Interviewer: What surface does this nanobody cover on its target, a GAF domain-containing protein from Faecalibaculum?

The target sequence is: MNNTPDTLLAAQAQALCDTPHSLSAICNILALIYWSADSINWAGLYFTDPDGSLYLGPFVGKSACMEIAAGTGVVGTCASRKEPLLVPDVHAFPGHIACDSESRSEAVFPLMQDETVIAVLDIDCLQTDGITPDQFRSFQTIAGLIADLPAKEGNLRSGLSSAD

The starting nanobody is: EVQLVESGGGLVRAGGSLRLSCAASLRAPNLKINAMGWFRQDPGKEREFVAAIYIANGKTSYPDSVKGRFTISKDNARNAVYLQMNNLKPEDTAVYYCAVAVYDSDTYILTAYWGQGTQVTVSS

Folding the sequences together gives this model.
Amino acid sequence: MNNTPDTLLAAQAQALCDTPHSLSAICNILALIYWSADSINWAGLYFTDPDGSLYLGPFVGKSACMEIAAGTGVVGTCASRKEPLLVPDVHAFPGHIACDSESRSEAVFPLMQDETVIAVLDIDCLQTDGITPDQFRSFQTIAGLIADLPAKEGNLRSGLSSAD
Amino acid sequence: EVQLVESGGGLVRAGGSLRLSCAASLRAPNLKINAMGWFRQDPGKEREFVAAIYIANGKTSYPDSVKGRFTISKDNARNAVYLQMNNLKPEDTAVYYCAVAVYDSDTYILTAYWGQGTQVTVSS
């Protein structure tokens, strides 16, 4: 099976990974995603806690929910299933809690370390069906790149939380 | 490939109770039910979220307008959910639509499917 990151976007994200500063790479990759299409209105990470709940990490876009209950919402479902989700219409999803009222479609990707979800990459669009199959594949590749960033100075979430 | 069977509506006096049912059947092995619930709608208005339950973990969600009066529950053996509506008020009068979020493991798409709607009428 071929892994085909067939777009310029995934190649640009790969280049951003050439750094010992994983948080800087993550922030630049999120900005790359956010600016890759006019329809994208939010891109960010949610980090997992051991109980399956998630909390807001770095992001580009408007303010968002700081916490997500385990197994709830699109992000929580992604974490519990350990699989990507593409949601063509977030308003048609029963039990969807809109952290931002302007989003209409969403894609989420688990960041895996061993068999554990350490974070979820969450990308929102202003239109229903706003994420094309090519974009979805590129974002999935990019999620893998973020998940593989070196833990040279710690894990992906340690920079800010370790400063407490 | 997704079929919904709704039942349980009708006419009831204010303060009364009704129980709505929705059963889903999936005809393809790559499809999984993620969540089920209800929306309601008056003619000419946008639909309003009423209740949802996540099938895997049983967690529920309700807006403030129905919290404490409506309870959603599931029956995994029948792929069915039930909405128990107590202390009904005239403002609960609406067409109630069952909604099912179905995940396709081949495409990763999470799609909503809707029932035909069930009339609930609460008279004073």
């Amino acid at each position: 099976m071929n892994n085909t990151p067939d777009t310029l976007l995934a190649a640009q994200a790969q280049a951003l990974c050439d750094t010992p500063h994983s948080l800087s790479a993550i922030c630049n990759i999120l900005a790359l995603i956010y600016w890759s299409a006019d329809s994208i209105n939010w891109a960010g990470l949610y980090f997992t806690d051991p109980d399956g709940s998630l909390y807001l990490g770095p992001f580009v876009g408007k303010s968002a929910c700081m916490e997500i209950a385990a197994g709830t919402g699109v992000v929580g479902t992604c974490a519990s299933r350990k699989e990507p989700l593409l949601v063509p219409d977030v308003h048609a999803f029963p039990g969807h809690i809109a952290c931002d009222s302007e989003s209409r479609s969403e894609a989420v990707f688990p960041l895996m370390q061993d068999e554990t979800v350490i974070a979820v990459l969450d990308i929102d669009c202003l239109q229903t069906d706003g994420i094309t199959p090519d974009q979805f594949r590129s974002f999935q590749t990019i999620a893998g790149l973020i998940a593989d960033l070196p833990a040279k100075e710690g894990n992906l979430r340690s920079g800010l939380s370790s400063a407490d | 490939e997704v079929q919904l069977v709704e039942s349980g509506g009708g006419l009831v006096r204010a303060g009364g109770s009704l129980r709505l049912s929705c059963a889903a059947s999936l005809r393809a092995p790559n499809l999984k039910i993620n969540a089920m619930g209800w929306f309601r709608q008056d003619p000419g208005k946008e639909r309003e979220f009423v209740a949802a339950i996540y099938i895997a973990n049983g967690k529920t969600s309700y807006p403030d307008s129905v919290k404490g009066r409506f309870t959603i529950s599931k029956d995994n053996a029948r792929n069915a959910v039930y909405l128990q509506m107590n202390n009904l008020k005239p403002e609960d009068t609406a067409v109630y639509y069952c909604a099912v979020a179905v995940y396709d493991s081949d495409t990763y798409i999470l799609t909503a499917y809707w029932g035909q709607g069930t009339q609930v009428t609460v008279s004073s």

Designer: It covers a short strand, the loops around it and parts of nearby helices. The binder's CDR3 runs along the target strand at Leu85 to Val87, while CDR2, CDR3 and framework residues surround the target's Ala92, Phe93, Pro94 and Gly95. Numbering is sequential along each chain and follows no antibody scheme. All structures and binding effects here come from computation, not measurement.

Interviewer: Take the starting design as the parent. What does L110F in CDR3 do?

Designer: Predicted affinity decreases sharply. The binder's Leu110 makes a backbone hydrogen bond with the target's Leu86 and rests its side chain against Val87 and Phe93. A phenylalanine ring may be too bulky there, but the variant cannot be placed reliably on the target, so there are no new contacts to support that inference.

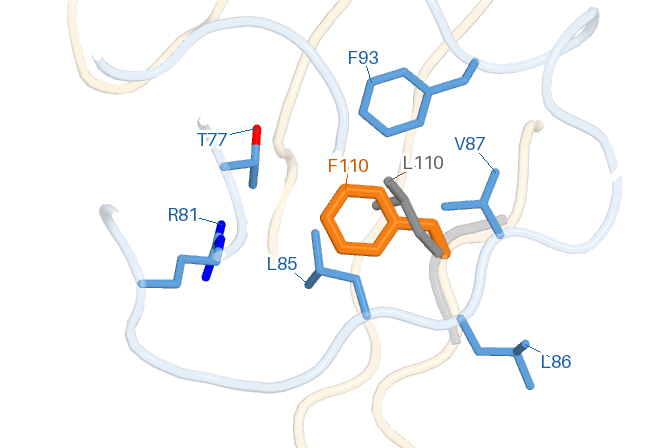
L110F is shown with the old side chain gray, the new one orange, and target residues including Leu86, Val87 and Phe93 blue. Dashes in these pictures mark polar contacts in a single prediction; some don't hold up in repeat predictions, and the text doesn't count them.

Interviewer: What about A101I, also in CDR3?

Designer: It underperforms in silico. Ala101 sits against the target's Phe93, whereas isoleucine meets Pro94 instead. Other contacts shift too: the binder's Leu110 trades target Val87 for Leu85, its Ala112 leaves target Ala92, and its Tyr54 gains a hydrogen bond to the Pro94 backbone. The larger, branched side chain seems to disturb the fit around it.

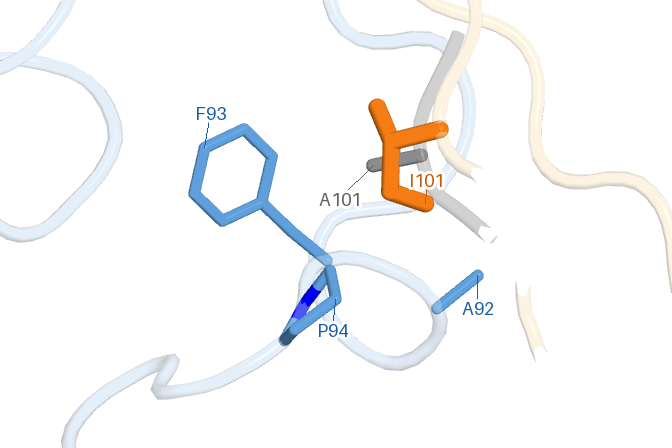
A101I is shown beside the target's Ala92, Phe93 and Pro94.

Interviewer: How does Y54A in CDR2 fare?

Designer: Computed binding goes down. Tyr54 lays its ring against the target's Thr72 and Phe93 and hydrogen-bonds to the backbone of Gly73. Alanine keeps no lasting contact, presumably because a methyl group offers neither the reach of the ring nor a polar tip.

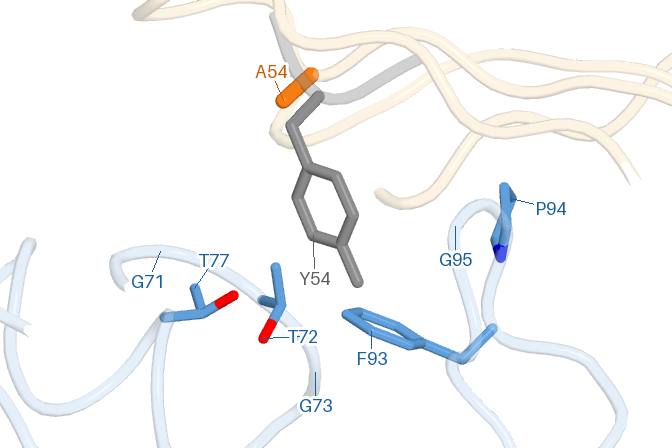
Y54A is shown with target residues including Thr72, Gly73 and Phe93.

Interviewer: And I109N, back in CDR3?

Designer: The modelled interaction gets weaker. Ile109 covers the target's Leu86 and Pro88, while asparagine only grazes Leu86. The binder's Tyr103 also loses its hydrogen bond to the backbone of target Pro84. A polar amide is probably a poor partner for this nonpolar patch.

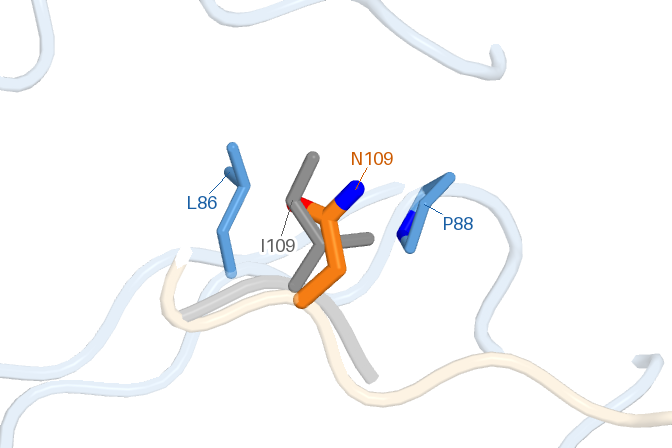
I109N is shown next to the target's Leu86 and Pro88.

Interviewer: What happens with A112V, further along that loop?

Designer: Predicted affinity increases, and this variant becomes the parent. Both alanine and valine lean on the target's Ala92, and the binder's Leu110 loses its contact with target Val87, so the contacts alone don't explain the gain. Valine may simply bury a little more nonpolar surface against the same partner.

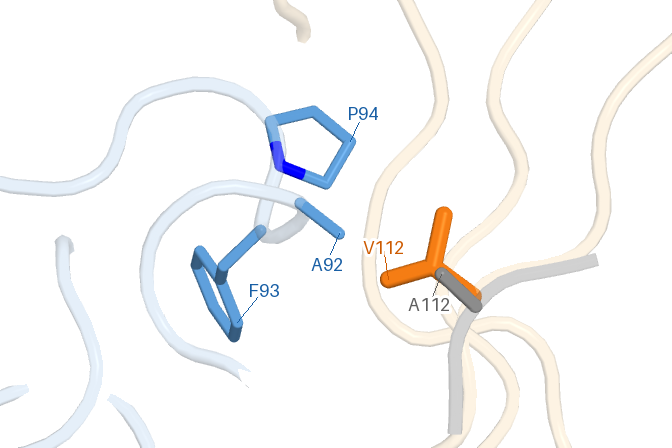
A112V is shown with the target's Ala92, Phe93 and Pro94.

Interviewer: In CDR1, what does N34D do?

Designer: It is predicted to strengthen binding, so it joins Val112 in the parent. Asn34 only brushes the target's Thr77, Arg81 and Phe93, whereas aspartate forms a salt bridge with Arg81. The swap adds a negative charge with almost no change in size, and pairing it with the positive arginine is the likely source of the gain.

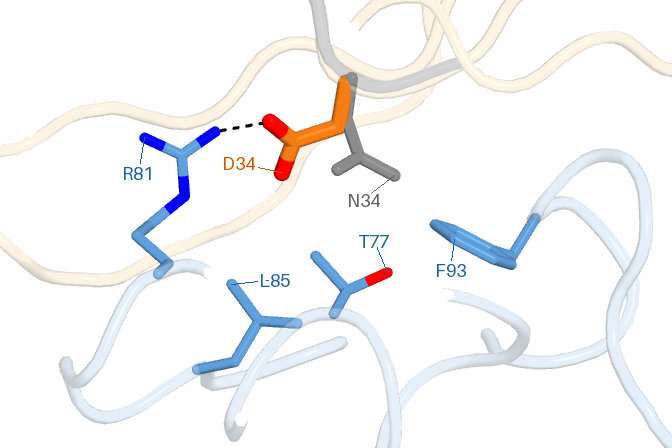
N34D is shown among the target's Thr77, Arg81, Leu85 and Phe93.

Interviewer: Returning to CDR2, how about Y54P?

Designer: The modelled interaction gets much weaker. In this parent, Tyr54 touches the target's Thr72 and Phe93 and hydrogen-bonds to the backbones of Gly73 and Gly95. Proline holds none of that. The binder also loses the hydrogen bond from its Lys59 to target Ala70, and the contact between its Ala101 and target Phe93. Proline's constrained backbone may distort the loop as well.

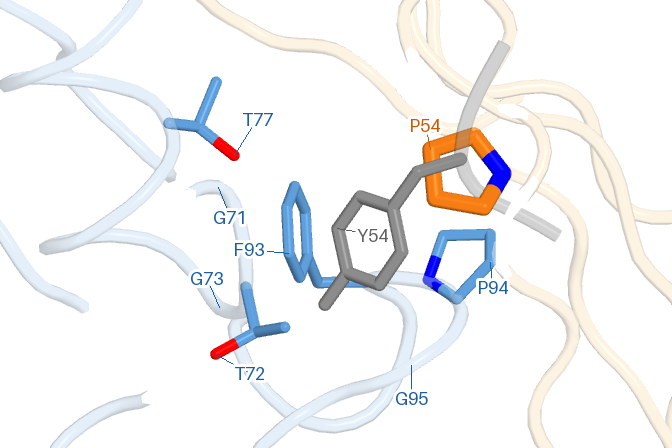
Y54P is shown near the target's Thr72, Gly73, Phe93 and Gly95.

Interviewer: And Y54E at the same position?

Designer: Computed binding goes down steeply. Glutamate finds no stable partner in place of the tyrosine's. The binder's framework Phe49 comes away from target Pro94 and Gly95, and its Lys59 again loses the bond to Ala70. New contacts from binder Ala35 to target Pro94 and from binder Leu110 to target Val87 evidently don't compensate. A negative charge probably sits badly among backbone carbonyls and an aromatic ring.

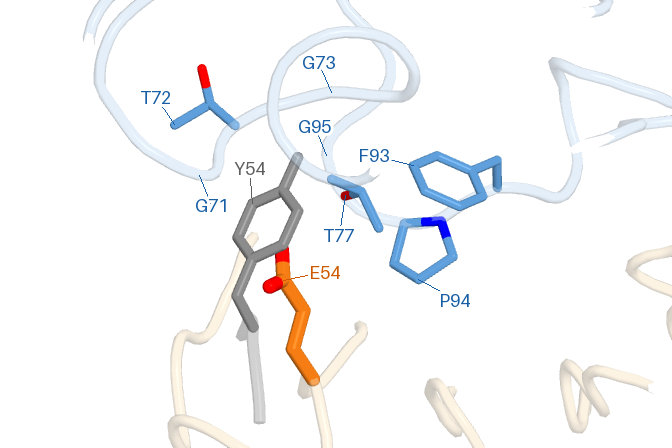
Y54E is shown with the target's Thr72, Gly73, Phe93, Pro94 and Gly95.

Interviewer: One variant combines K32S in CDR1, K59I in CDR2 and T111N in CDR3. How does it compare?

Designer: It outperforms the parent in silico, and all three swaps are carried forward. Lys32 hardly reaches the target's Arg81, while serine hydrogen-bonds to it and removes a like charge from its vicinity. Ile59 gives up the lysine's hydrogen bond to the target's Ala70 backbone and settles against Thr72. Asn111 just skims target Pro88, where threonine has no consistent contact, and the binder's Ala35 now meets target Phe93. Since the swaps arrive together, none can be given the credit alone.

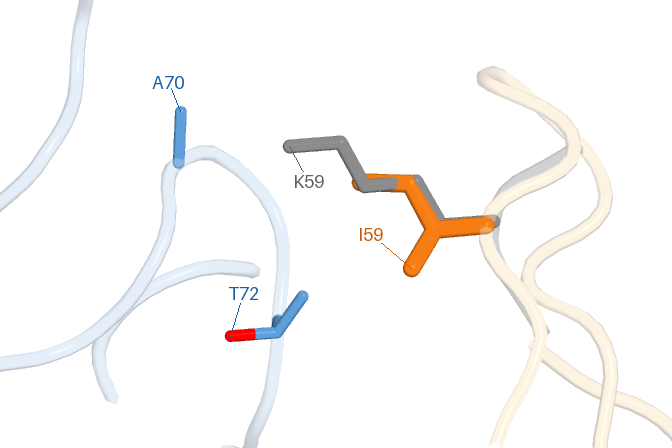
K59I is shown beside the target's Ala70 and Thr72.

Interviewer: On that new parent, what does Y108F in CDR3 do?

Designer: Predicted affinity is about the same, so the parent stays. Like tyrosine, phenylalanine lies against the target's Pro84 and Phe136 and keeps the backbone hydrogen bond with Leu86. The hydroxyl appears to add little.

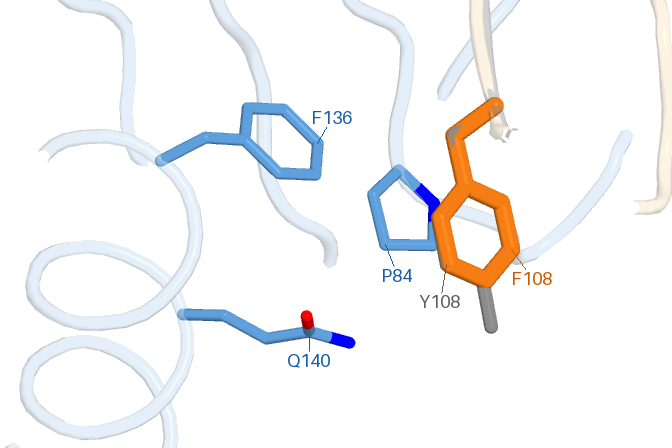
Y108F is shown with the target's Pro84, Phe136 and Gln140.

Interviewer: What about A52Q in CDR2?

Designer: That swap is predicted to weaken binding. Ala52 touches the target's Pro94, and glutamine touches both Pro94 and Gly95 and hydrogen-bonds to their backbones. Elsewhere, though, the binder's Asp34 leaves target Thr77, its Phe39 leaves target Ala92, and its Leu110 shifts from target Leu85 to Val87. Making room for the longer side chain may cost more than its hydrogen bonds return. A residue can gain contacts while the design as a whole loses ground.

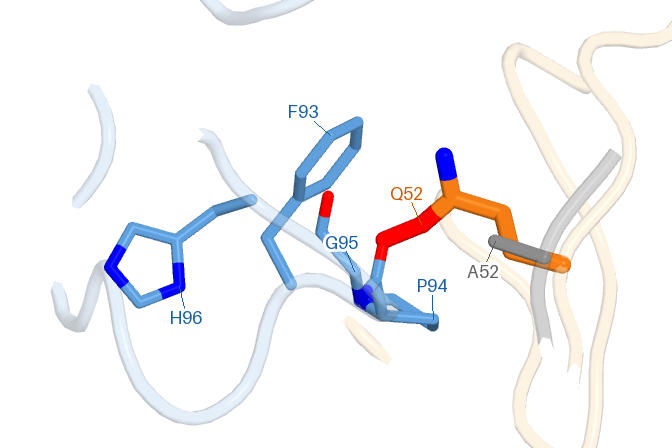
A52Q is shown next to the target's Phe93, Pro94, Gly95 and His96.

Interviewer: How does I59V, also in CDR2, come out?

Designer: Computed binding holds steady, and the parent keeps isoleucine. Valine is one carbon smaller but still reaches the target's Thr72, so either branched side chain seems sufficient.

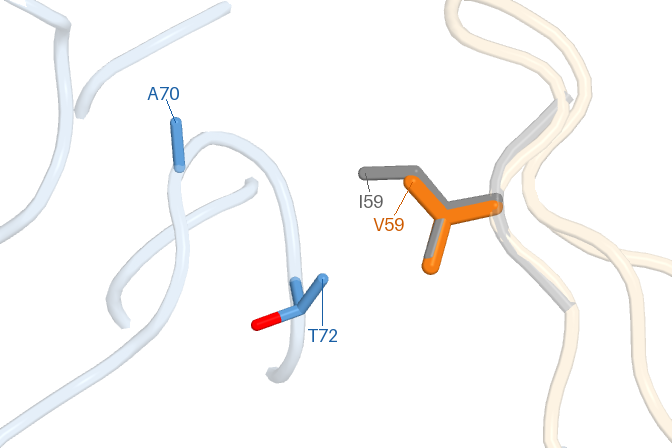
I59V is shown with the target's Ala70 and Thr72.

Interviewer: And Y108S in CDR3?

Designer: It performs about like the parent in silico and isn't adopted. Serine loses the ring's contact with target Pro84 but still touches Phe136 and keeps the backbone hydrogen bond with Leu86. The binder's Leu110 also slips off target Leu85. That the whole ring can go suggests this position works mainly through its backbone.

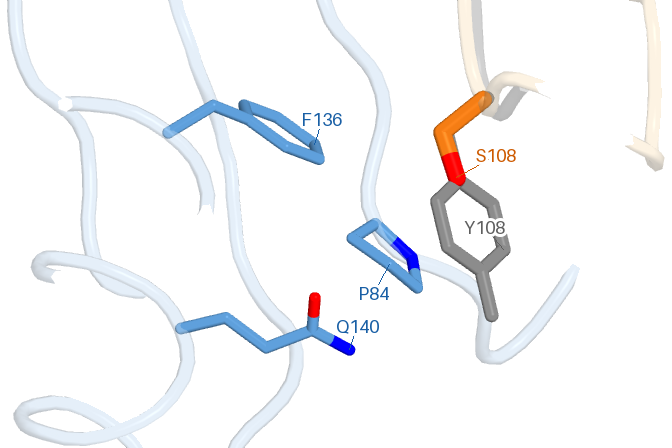
Y108S is shown beside the target's Pro84, Phe136 and Gln140.

Interviewer: What does L110I do, two residues along?

Designer: The modelled interaction is essentially unchanged, so leucine stays. In this parent, Leu110 contacts the target's Leu85 and Phe93 and pairs with the Leu86 backbone. Isoleucine keeps all of that and adds target Val87. Meanwhile the binder's Tyr54 settles against target Gly73, and its Ala35 loses target Phe93. The site seems to accept different branching at the same volume.

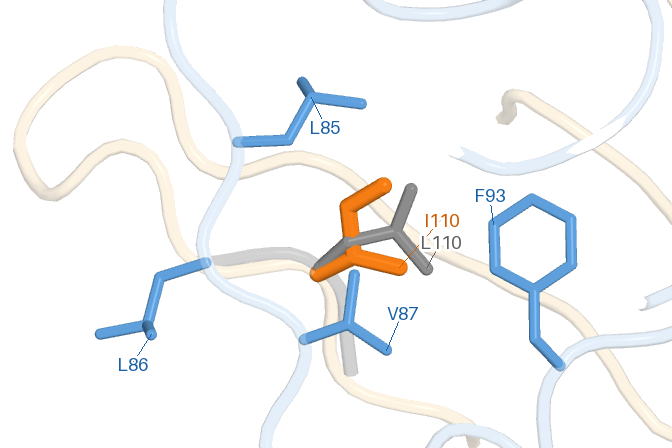
L110I is shown among the target's Leu85, Leu86, Val87 and Phe93.

Interviewer: And L110F, this time on the current parent?

Designer: It underperforms in silico by a wide margin. Phenylalanine keeps the leucine's contacts and also reaches the target's Thr77 and Val87. However, the binder's Asp34 loses Thr77, and its Ala35 and Ala101 both lose target Phe93. The ring plausibly wedges its neighbours away from the target, which would fit the large predicted loss on both parents and the tolerance of isoleucine.

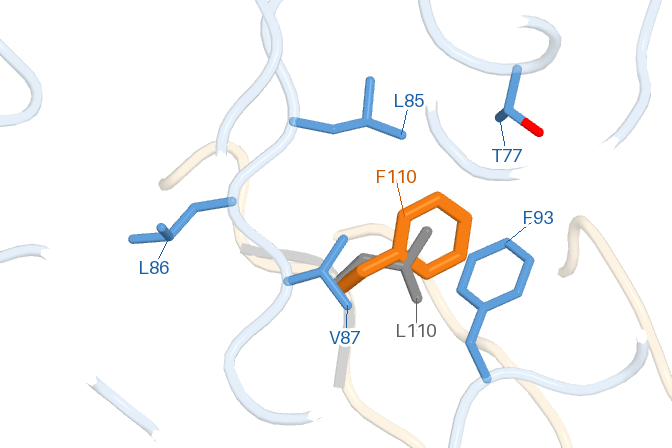
L110F is shown with the target's Thr77, Leu85, Leu86, Val87 and Phe93.

Interviewer: How about Y108L?

Designer: Predicted affinity hardly moves, and the parent stands. Leucine preserves the tyrosine's contacts with target Pro84 and Phe136 and the backbone bond with Leu86, though the binder's Leu110 loses target Leu85. As with phenylalanine and serine, the side chain's identity seems to matter little.

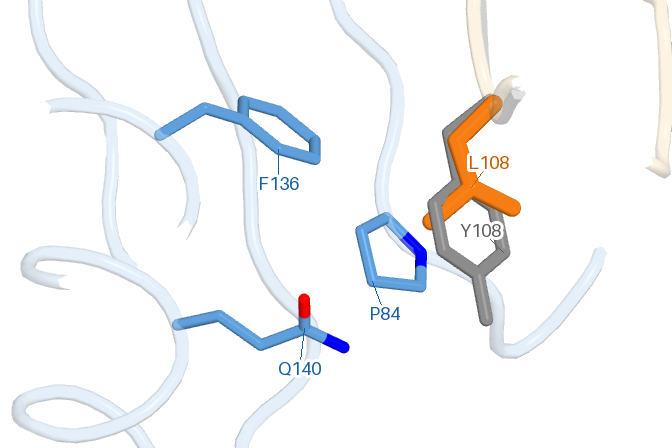
Y108L is shown near the target's Pro84, Phe136 and Gln140.

Interviewer: Which design is best overall?

Designer: The one carrying K32S, N34D, K59I, T111N and A112V. It far outperforms the starting nanobody in silico, and its interface is predicted with confidence.

Its sequence is: EVQLVESGGGLVRAGGSLRLSCAASLRAPNLSIDAMGWFRQDPGKEREFVAAIYIANGITSYPDSVKGRFTISKDNARNAVYLQMNNLKPEDTAVYYCAVAVYDSDTYILNVYWGQGTQVTVSS

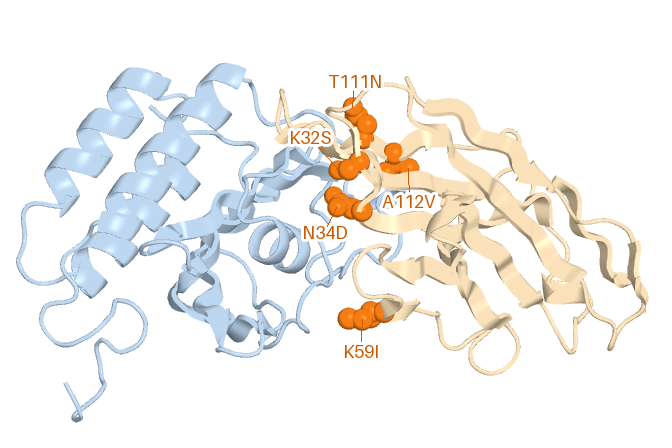
The whole final complex is shown with the target pale blue, the binder pale orange and the side chains that differ from the start as orange spheres.

Interviewer: So what does this target want from a binder?

Designer: The predictions favor a CDR3 that pairs with the target's Leu86 backbone through binder positions 108 and 110. Position 108 tolerates varied side chains, 109 prefers nonpolar isoleucine to asparagine, and 110 suits leucine or isoleucine. Around the target's Ala92 to Gly95, they favor small alanines at binder positions 52 and 101, valine at 112, and tyrosine at 54, which supplies both a ring and hydrogen bonding. The binder's Tyr103 and framework Phe39, Phe49 and Trp114 also line the interface, though no swap tests them.

Facing the target's Arg81, they favor aspartate at binder position 34. The binder's Ser32, Ile59 and Asn111 are supported only as a group, with valine doing about as well at 59. What they disfavor in the binder is phenylalanine at 110, larger side chains at 52 or 101, and the loss of Tyr54, especially to proline or glutamate.